# Mutating an antibody Fv against a CopG-family protein

The starting design was an antibody Fv modelled against a ribbon-helix-helix protein of the CopG family from Chloroflexota. Its light chain lay across a helical surface, while its heavy chain reached toward an adjoining loop and strand.

Target sequence: MATIRIPGGPRGVLLAKLMTEHNRDSRWRQSGGGIEIEGPRLQLDRWMVEEAYWPGSSPNAVVVDRFMRHFVRADPKTVRLASPERIIVEEEPESEQPLLVRFPATLKARLATVAEALSMSQNELVVRAVEDLVSFAEEITRRPPIGE

Starting design: VH: DVQLQESGPSLVKPSQTLSLTCSVTGDSISNQYWSWIRKFPGNRLEYMGYVYDKEDIYYNPSLKSRISITRDTSKNQYYLDLNSVTTEDTATYYCANGFNYYWGQGTLVTVSA VL: DIVLTQSPATLSVTPGNSVSLSCRASQSVLIALHWYQQKSHESPRLLIKFAKRLASGIPSRFSGSGSGTDFTLSINSVETEDFGMYFCQQNLSDLPTFGGGTKLEIK

Backbone model:
């Protein structure tokens, strides 16, 4: 989950509600005198800030830009866009780890044929098959899954 | 499109527990807020609470000793349990998403001896 | 609790005329005020969110205005399908609350 932190108070609560409405799978909570918004991808638009802090007015662009720069916090590693009009943060998808696997030639050919028939990549088909095997083996050994 | 459907008994006796199910289709219930709201005779609406996960649940203070809202992500359902009901709990019960933008059809629950 | 007072309780209108419905909050809710329509035997339908933003699929004859404590829902040129109940809701506070409703009926 990526996180944006904003100031607390009623206007911060309103900004958080605007953000969670416009960002799927997000939530907000009070934390450490501020507000944290979390989700897989969060977009904070200038208009949301204007609606929460300056409703019914036309604030100076410098004032809104200063708010965006100084009162909005995010982990730099998650920032995909930061401009006066919009901030986007996103958590990277889980990284894939390479593994070299050597197949007998006939099995490789069968894998390719089945993958095409199922409209799947060969990689996806192998990963799915290994996931099933690993899950079964874990159940037999009665060991809890790692990383719960 | 997200659809919500309430199910459960239409008649409950006083002092029993009212138990309702909301079945959600068209979206996963994970990582979203899910609410229960009721409408009394005479058109008064009351927000009952929401569930997000086991650590992020809200209950209306007027109900907090009697209410439980839970979910089952594997069934894509969430639930209302209201204990120790009285005739004053007679209402149409709605499930809704956490921002109350999408509502179920509602189910009338009558509490009567 | 934040009390929302809707007025009038009942509003009779001839189709084609315009109307305004009032919602007043006991304390400021900023713009965290939403409007719903409920016709007989139907679920509430969201019309306006955050005081003035039209919900998806809602005709442009509906509009909302206000902030703080005084809010208005306006219907320009009422159509026969618009008759029913109208509720306001605030969700700025921890406990969301609803107004008592306004019944819009044919004159």
């Amino acid at each position: 989950m990526a996180t944006i932190r904003i100031p607390g108070g009623p206007r911060g609560v309103l900004l958080a509600k605007l953000m969670t409405e416009h960002n799927r799978d997000s939530r907000w909570r009070q934390s450490g005198g501020g507000i944290e918004i979390e989700g897989p991808r969060l977009q904070l638009d200038r208009w949301m800030v204007e609606e929460a802090y300056w409703p019914g007015s036309s604030p100076n662009a410098v004032v809104v830009d200063r708010f965006m720069r100084h009162f909005v916090r995010a982990d730099p590693k998650t920032v995909r866009l930061a401009s006066p009009e919009r901030i986007i943060v996103e958590e990277e998808p889980e990284s894939e780890q390479p593994l070299l696997v050597r197949f007998p030639a006939t099995l490789k050919a069968r894998l390719a044929t089945v993958a095409e028939a199922l409209s799947m990549s060969q990689n996806e088909l192998v990963v799915r098959a290994v996931e099933d095997l690993v899950s079964f083996a874990e159940e037999i050994t009665r060991r809890p899954p790692i990383g719960e | 499109d997200v659809q919500l459907q309430e199910s459960g008994p239409s008649l409950v006796k006083p002092s029993q527990t009212l138990s309702l199910t909301c079945s959600v289709t068209g979206d996963s219930i994970s990582n979203q807020y899910w609410s229960w709201i009721r409408k009394f005779p005479g058109n008064r609406l009351e927000y009952m609470g929401y569930v997000y996960d086991k650590e992020d649940i809200y209950y209306n203070p007027s109900l907090k000793s009697r209410i439980s809202i839970t979910r089952d992500t594997s069934k894509n359902q969430y639930y209302l349990d209201l204990n120790s009901v009285t005739t004053e709990d007679t209402a149409t019960y709605y499930c809704a998403n956490g921002f109350n933008y999408y509502w179920g059809q509602g189910t009338l629950v009558t509490v009567s001896a | 609790d934040i009390v929302l007072t809707q007025s009038p309780a009942t509003l009779s209108v001839t189709p084609g005329n315009s109307v305004s419905l009032s919602c007043r909050a006991s304390q400021s809710v900023l713009i965290a005020l939403h409007w719903y329509q409920q016709k007989s035997h139907e679920s509430p339908r969201l019309l306006i969110k955050f005081a003035k933003r039209l919900a998806s699929g809602i005709p442009s004859r509906f509009s909302g205005s206000g902030s703080g404590t005084d809010f208005t829902l306006s219907i320009n040129s009422v159509e026969t399908e618009d008759f029913g109940m109208y509720f306001c809701q605030q969700n700025l506070s921890d406990l969301p609350t609803f107004g008592g409703g306004t019944k819009l009926e044919i004159k």

Residues are numbered sequentially along each chain, not by an antibody scheme. Light-chain L30, I31, F50 and L92 gathered around target L14. Target E21 met heavy-chain F99 and Y101 and light-chain F50, and formed a salt bridge with light-chain K49. Farther along, heavy-chain D27 paired with target R24, and heavy-chain D53 and D56 with target R27. All structures and binding outcomes here are predictions, with no affinity measurements behind them.

## Round 1: heavy-chain Y52R, light-chain L30D/F50L

The variant carrying heavy-chain Y52R and light-chain L30D/F50L was predicted to bind far less strongly than the starting design, which remained the baseline. It could not be placed reliably, so only the old contacts offered clues. Arginine replaced a ring lying against target R27, inviting repulsion. Aspartate put a charge where leucine had covered target P10, R11 and L14, and F50L removed a ring spanning target L14, K17, L18 and E21. Any of these could have contributed.

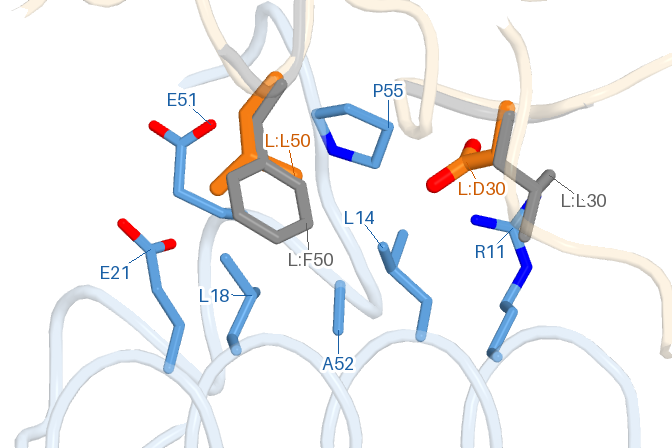
Light-chain F50L and L30D are overlaid on the earlier pose near target R11, L14, L18 and E21, with old side chains gray, new ones orange and target residues blue. These views use one predicted model apiece and draw its polar contacts as dashes; a bond that most other predictions lack is treated as absent in the text.

## Round 2: heavy-chain D56G/F99K, light-chain I31L

With heavy-chain D56G/F99K and light-chain I31L, predicted affinity stayed about where it was. Glycine gave up a salt bridge to target R27. Lysine hydrogen-bonded to the backbone of target T20 and E21, where phenylalanine had rested, and leucine preserved the contacts with target L14 and E51. Light-chain R53 also gained a salt bridge to target E51. Gains and losses may have cancelled, and the mutations were not kept.

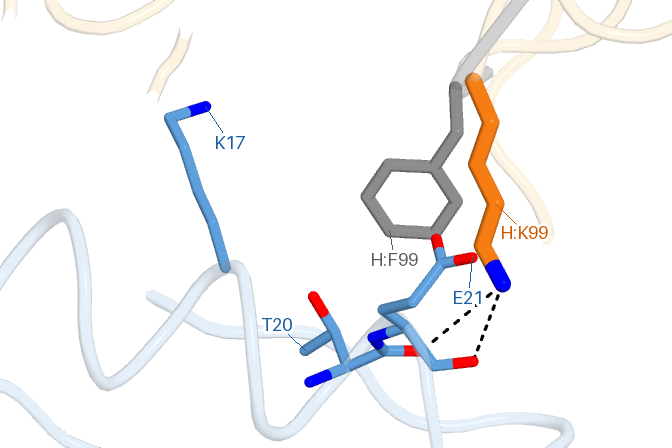
Heavy-chain F99K is shown beside target K17, T20 and E21.

## Round 3: heavy-chain Q32R/Y52W, light-chain F50W

For heavy-chain Q32R/Y52W with light-chain F50W, modelled binding improved. Glutamine had only grazed target R24 and D25, whereas arginine formed a salt bridge with D25, despite the like charge of R24 nearby. Heavy-chain W52 extended its position's reach from target R27 to D25 and S26. Light-chain W50 kept the old packing and added a hydrogen bond to target E21, which an indole can donate and a phenyl ring cannot.

Together these gains apparently outweighed a lost hydrogen bond between heavy-chain Y33 and the backbone of target W28. All three mutations entered the baseline.

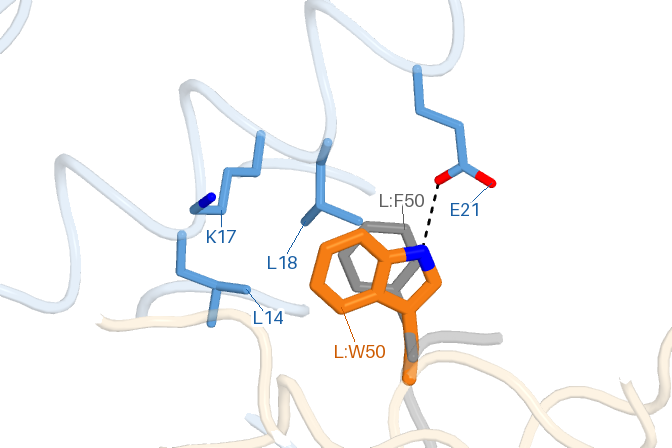
Light-chain F50W is shown among target L14, K17, L18 and E21.

## Round 4: heavy-chain D56F, light-chain K49Y/L92K

Heavy-chain D56F with light-chain K49Y/L92K gave a far worse predicted binder, and the baseline stood. No dependable pose emerged. The first two mutations removed charges that had paired with target R27 and E21, while the third introduced a charge where leucine had touched target V13 and L14. Each was a plausible liability, but their effects could not be separated.

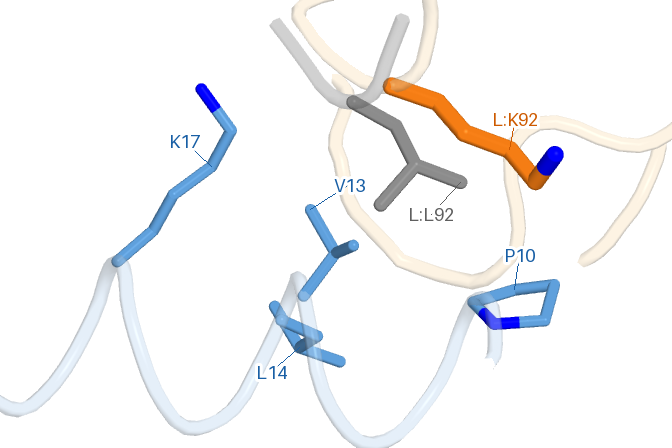
Light-chain L92K is overlaid on the earlier pose beside target P10, V13, L14 and K17.

## Round 5: heavy-chain N100L

Relative to the baseline, heavy-chain N100L raised computed affinity. Neither asparagine nor leucine held a persistent contact with the target. Elsewhere, heavy-chain D53 lost its salt bridge to target R27, and light-chain N91 lost a hydrogen bond to target K17. The contacts therefore did not explain the gain. The mutation was carried forward.

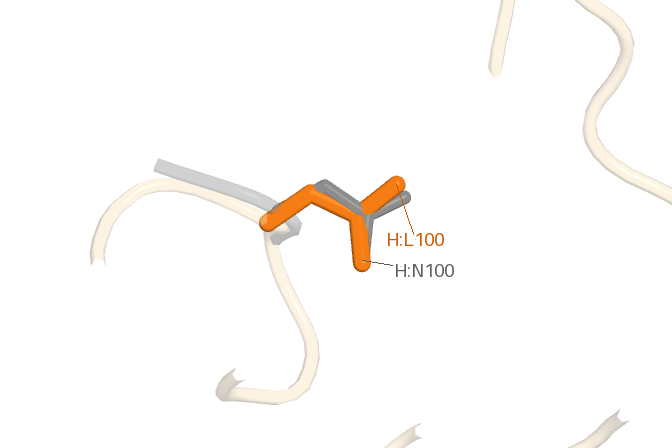
Heavy-chain N100L is shown with no target residue near enough to draw.

## Round 6: heavy-chain S30L/F99S/Y101G

With heavy-chain S30L/F99S/Y101G in place, the Fv was expected to bind worse, and the variant was set aside. Heavy-chain position 30 only brushed target D25 with either side chain. The other mutations removed a ring contacting target T20 and E21 and another that both covered and hydrogen-bonded to E21. Serine and glycine made no lasting contacts in their place, so the missing rings were the likeliest cause.

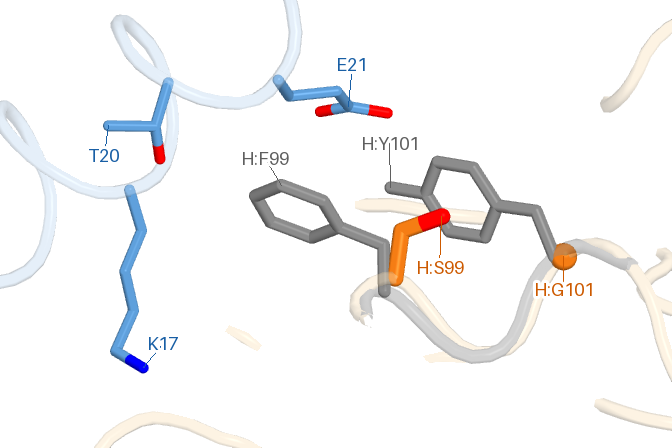
Heavy-chain F99S and Y101G are shown with target K17, T20 and E21.

## Round 7: heavy-chain Y33L

The heavy-chain Y33L variant was predicted to bind less strongly than the baseline. Tyrosine had lain against target R27, but leucine found no stable partner. An aromatic face suits the flat guanidinium group of arginine, and the returning salt bridge from heavy-chain D53 to target R27 apparently could not compensate. Tyrosine was retained.

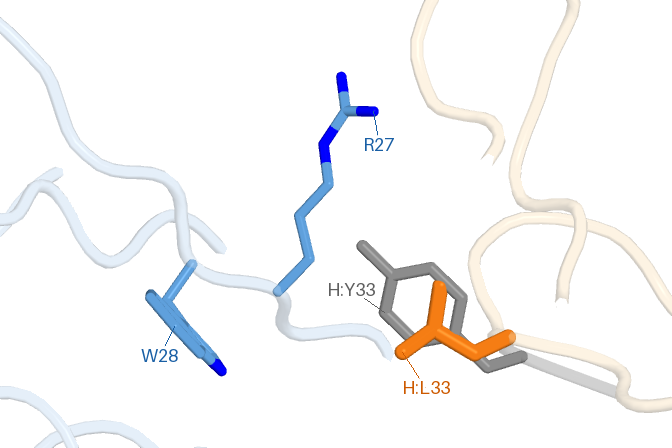
Heavy-chain Y33L is shown beside target R27 and W28.

## Round 8: heavy-chain D27Q, light-chain I31R/L92T

With heavy-chain D27Q and light-chain I31R/L92T, computed affinity fell sharply, leaving the baseline unchanged. The variant's placement was too uncertain to assign new contacts. Glutamine removed the charge that had paired with target R24, and both light-chain mutations put polar groups where hydrophobic side chains had met target L14. As in rounds 1 and 4, disturbing that nonpolar patch may have been costly.

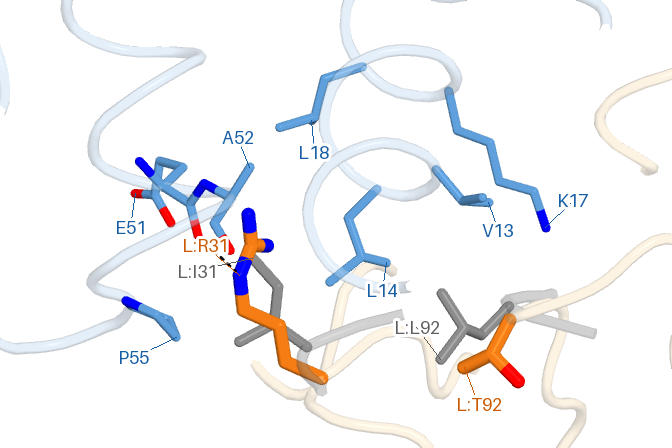
Light-chain I31R and L92T are shown with target V13, L14, K17, L18 and E51.

## Round 9: heavy-chain Y101F, light-chain N91D/L95P

For heavy-chain Y101F with light-chain N91D/L95P, predicted binding improved. Phenylalanine gave up tyrosine's hydrogen bond to target E21 but still rested against that residue. Light-chain D91 had a backbone hydrogen bond with target K17 and, unlike asparagine, also formed a salt bridge with it. Light-chain position 95 had no consistent target contact before or after. The new charge pair was a plausible source of the gain, although it was not tested alone. All three mutations joined the baseline.

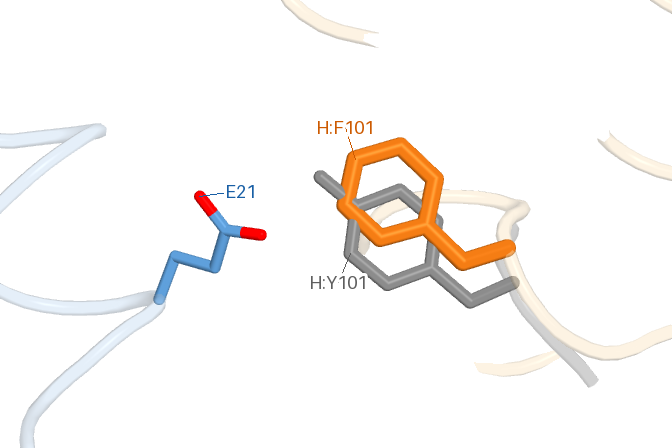
Heavy-chain Y101F is shown beside target E21.

## Round 10: heavy-chain F99W

Heavy-chain F99W made a worse binder in the prediction and was not kept. Both rings touched target K17, T20 and E21, so the contacts left the decline unexplained. The bulkier indole may simply have fitted less comfortably.

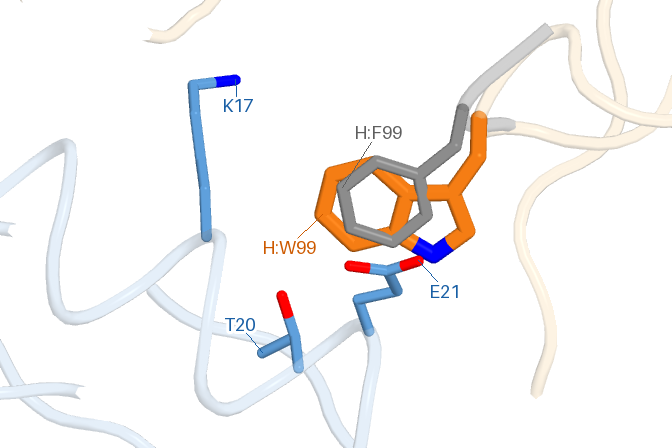
Heavy-chain F99W is shown with target K17, T20 and E21.

## Round 11: heavy-chain R32Q/W52Y, light-chain D91N

Against the baseline, heavy-chain R32Q/W52Y with light-chain D91N lowered modelled affinity. These reversions to the starting residues removed the salt bridges to target D25 and K17 and the contact with target S26, although heavy-chain D53 again paired with target R27. The result supported the three baseline residues as a group, without ranking them, and they stayed.

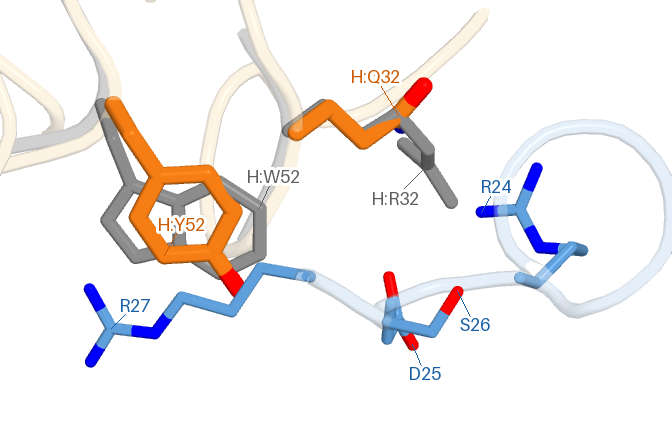
Heavy-chain W52Y and R32Q are shown along target R24, D25, S26 and R27.

## Round 12: light-chain K49N

With light-chain K49N in place, the Fv was expected to bind far worse. This framework position exchanged its salt bridge to target E21 for a hydrogen bond, and heavy-chain F99 lost contact with target K17. Because the mutation came alone, the large loss could be traced to it, suggesting that a short, neutral amide was no substitute for a positive charge beside the glutamate. Lysine was retained.

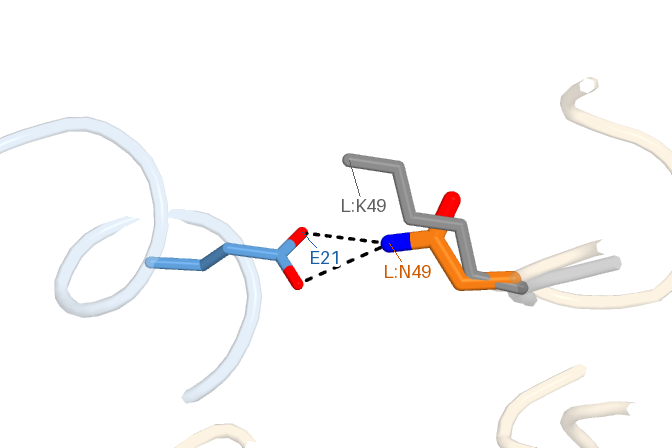
Light-chain K49N is shown beside target E21.

## Round 13: light-chain L30I/K49Q/L92I

The light-chain L30I/K49Q/L92I variant was predicted to bind far less strongly than the baseline and was dropped. It yielded no trustworthy pose. The isoleucines kept hydrophobic character but changed the shape of side chains that had covered target P10, R11, V13 and L14. Glutamine removed the charge facing target E21, which round 12 made the leading suspect, though the isoleucines could also have contributed.

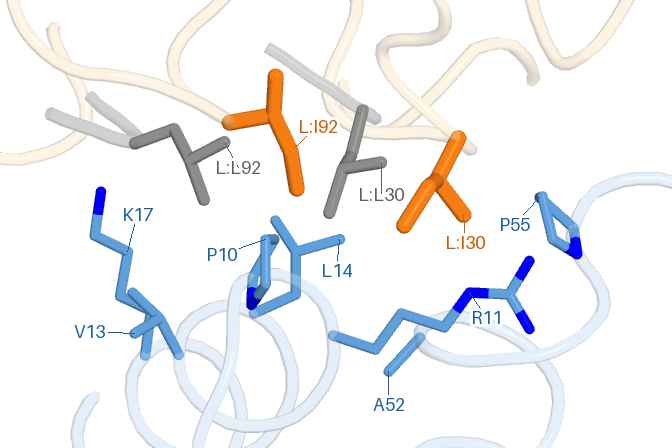
Light-chain L92I and L30I are shown with target P10, R11, V13 and L14.

## Round 14: heavy-chain R32K/F101T, light-chain R53T

With heavy-chain R32K/F101T and light-chain R53T, predicted affinity fell, and the baseline was kept. Lysine behaved much like arginine, pairing with target D25 close to R24. The threonines seemed more likely to be responsible: one lost the ring contact with target E21, and the other a hydrogen bond to target H22 and packing against target W47. Heavy-chain F99 also parted from target K17, while heavy-chain D53 regained its salt bridge to target R27.

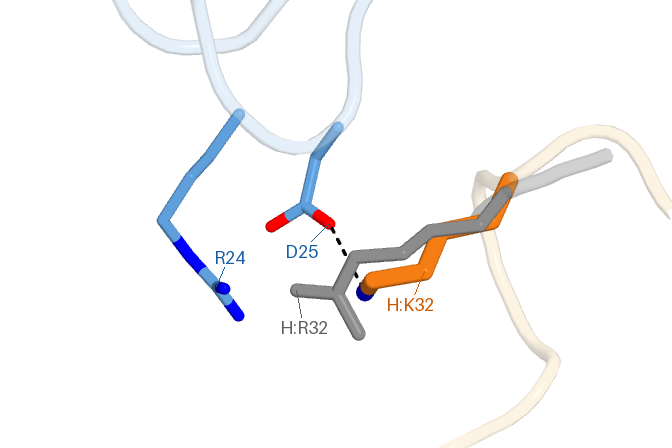
Heavy-chain R32K is shown beside target R24 and D25.

## The final design and what the target favored

The best design was that of round 9, carrying heavy-chain Q32R/Y52W/N100L/Y101F and light-chain F50W/N91D/L95P. It was predicted to bind far better than the start, and its interface was modelled with confidence.

Final design: VH: DVQLQESGPSLVKPSQTLSLTCSVTGDSISNRYWSWIRKFPGNRLEYMGYVWDKEDIYYNPSLKSRISITRDTSKNQYYLDLNSVTTEDTATYYCANGFLFYWGQGTLVTVSA VL: DIVLTQSPATLSVTPGNSVSLSCRASQSVLIALHWYQQKSHESPRLLIKWAKRLASGIPSRFSGSGSGTDFTLSINSVETEDFGMYFCQQDLSDPPTFGGGTKLEIK

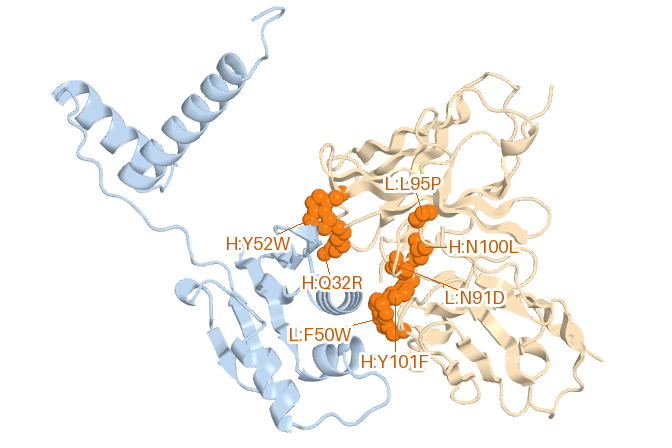
The final complex is shown with the target pale blue, the binder pale orange and side chains that differ from the start as orange spheres.

The predictions favored surrounding target E21 with a positive charge and aromatic rings. Light-chain K49 had the clearest support, accompanied by light-chain W50 and heavy-chain F99 and F101. Around target L14, the favored designs kept hydrophobic light-chain L30, I31 and L92, and the best added acidic light-chain D91 opposite target K17. Along target R24 to R27, the preferred arrangement combined a basic heavy-chain residue 32, aromatic heavy-chain Y33 and W52, and acidic heavy-chain D27 and D56, although the last was lost without net cost in one combination. Leucine was preferred over asparagine at heavy-chain position 100 for reasons the contacts did not reveal.

Single mutations argued against neutralizing light-chain K49, replacing the ring of heavy-chain Y33 with leucine, or enlarging heavy-chain F99 to tryptophan. Less directly, the predictions for combined mutations discouraged placing polar or charged side chains against target L14, or trading the heavy-chain rings beside target E21 for small residues.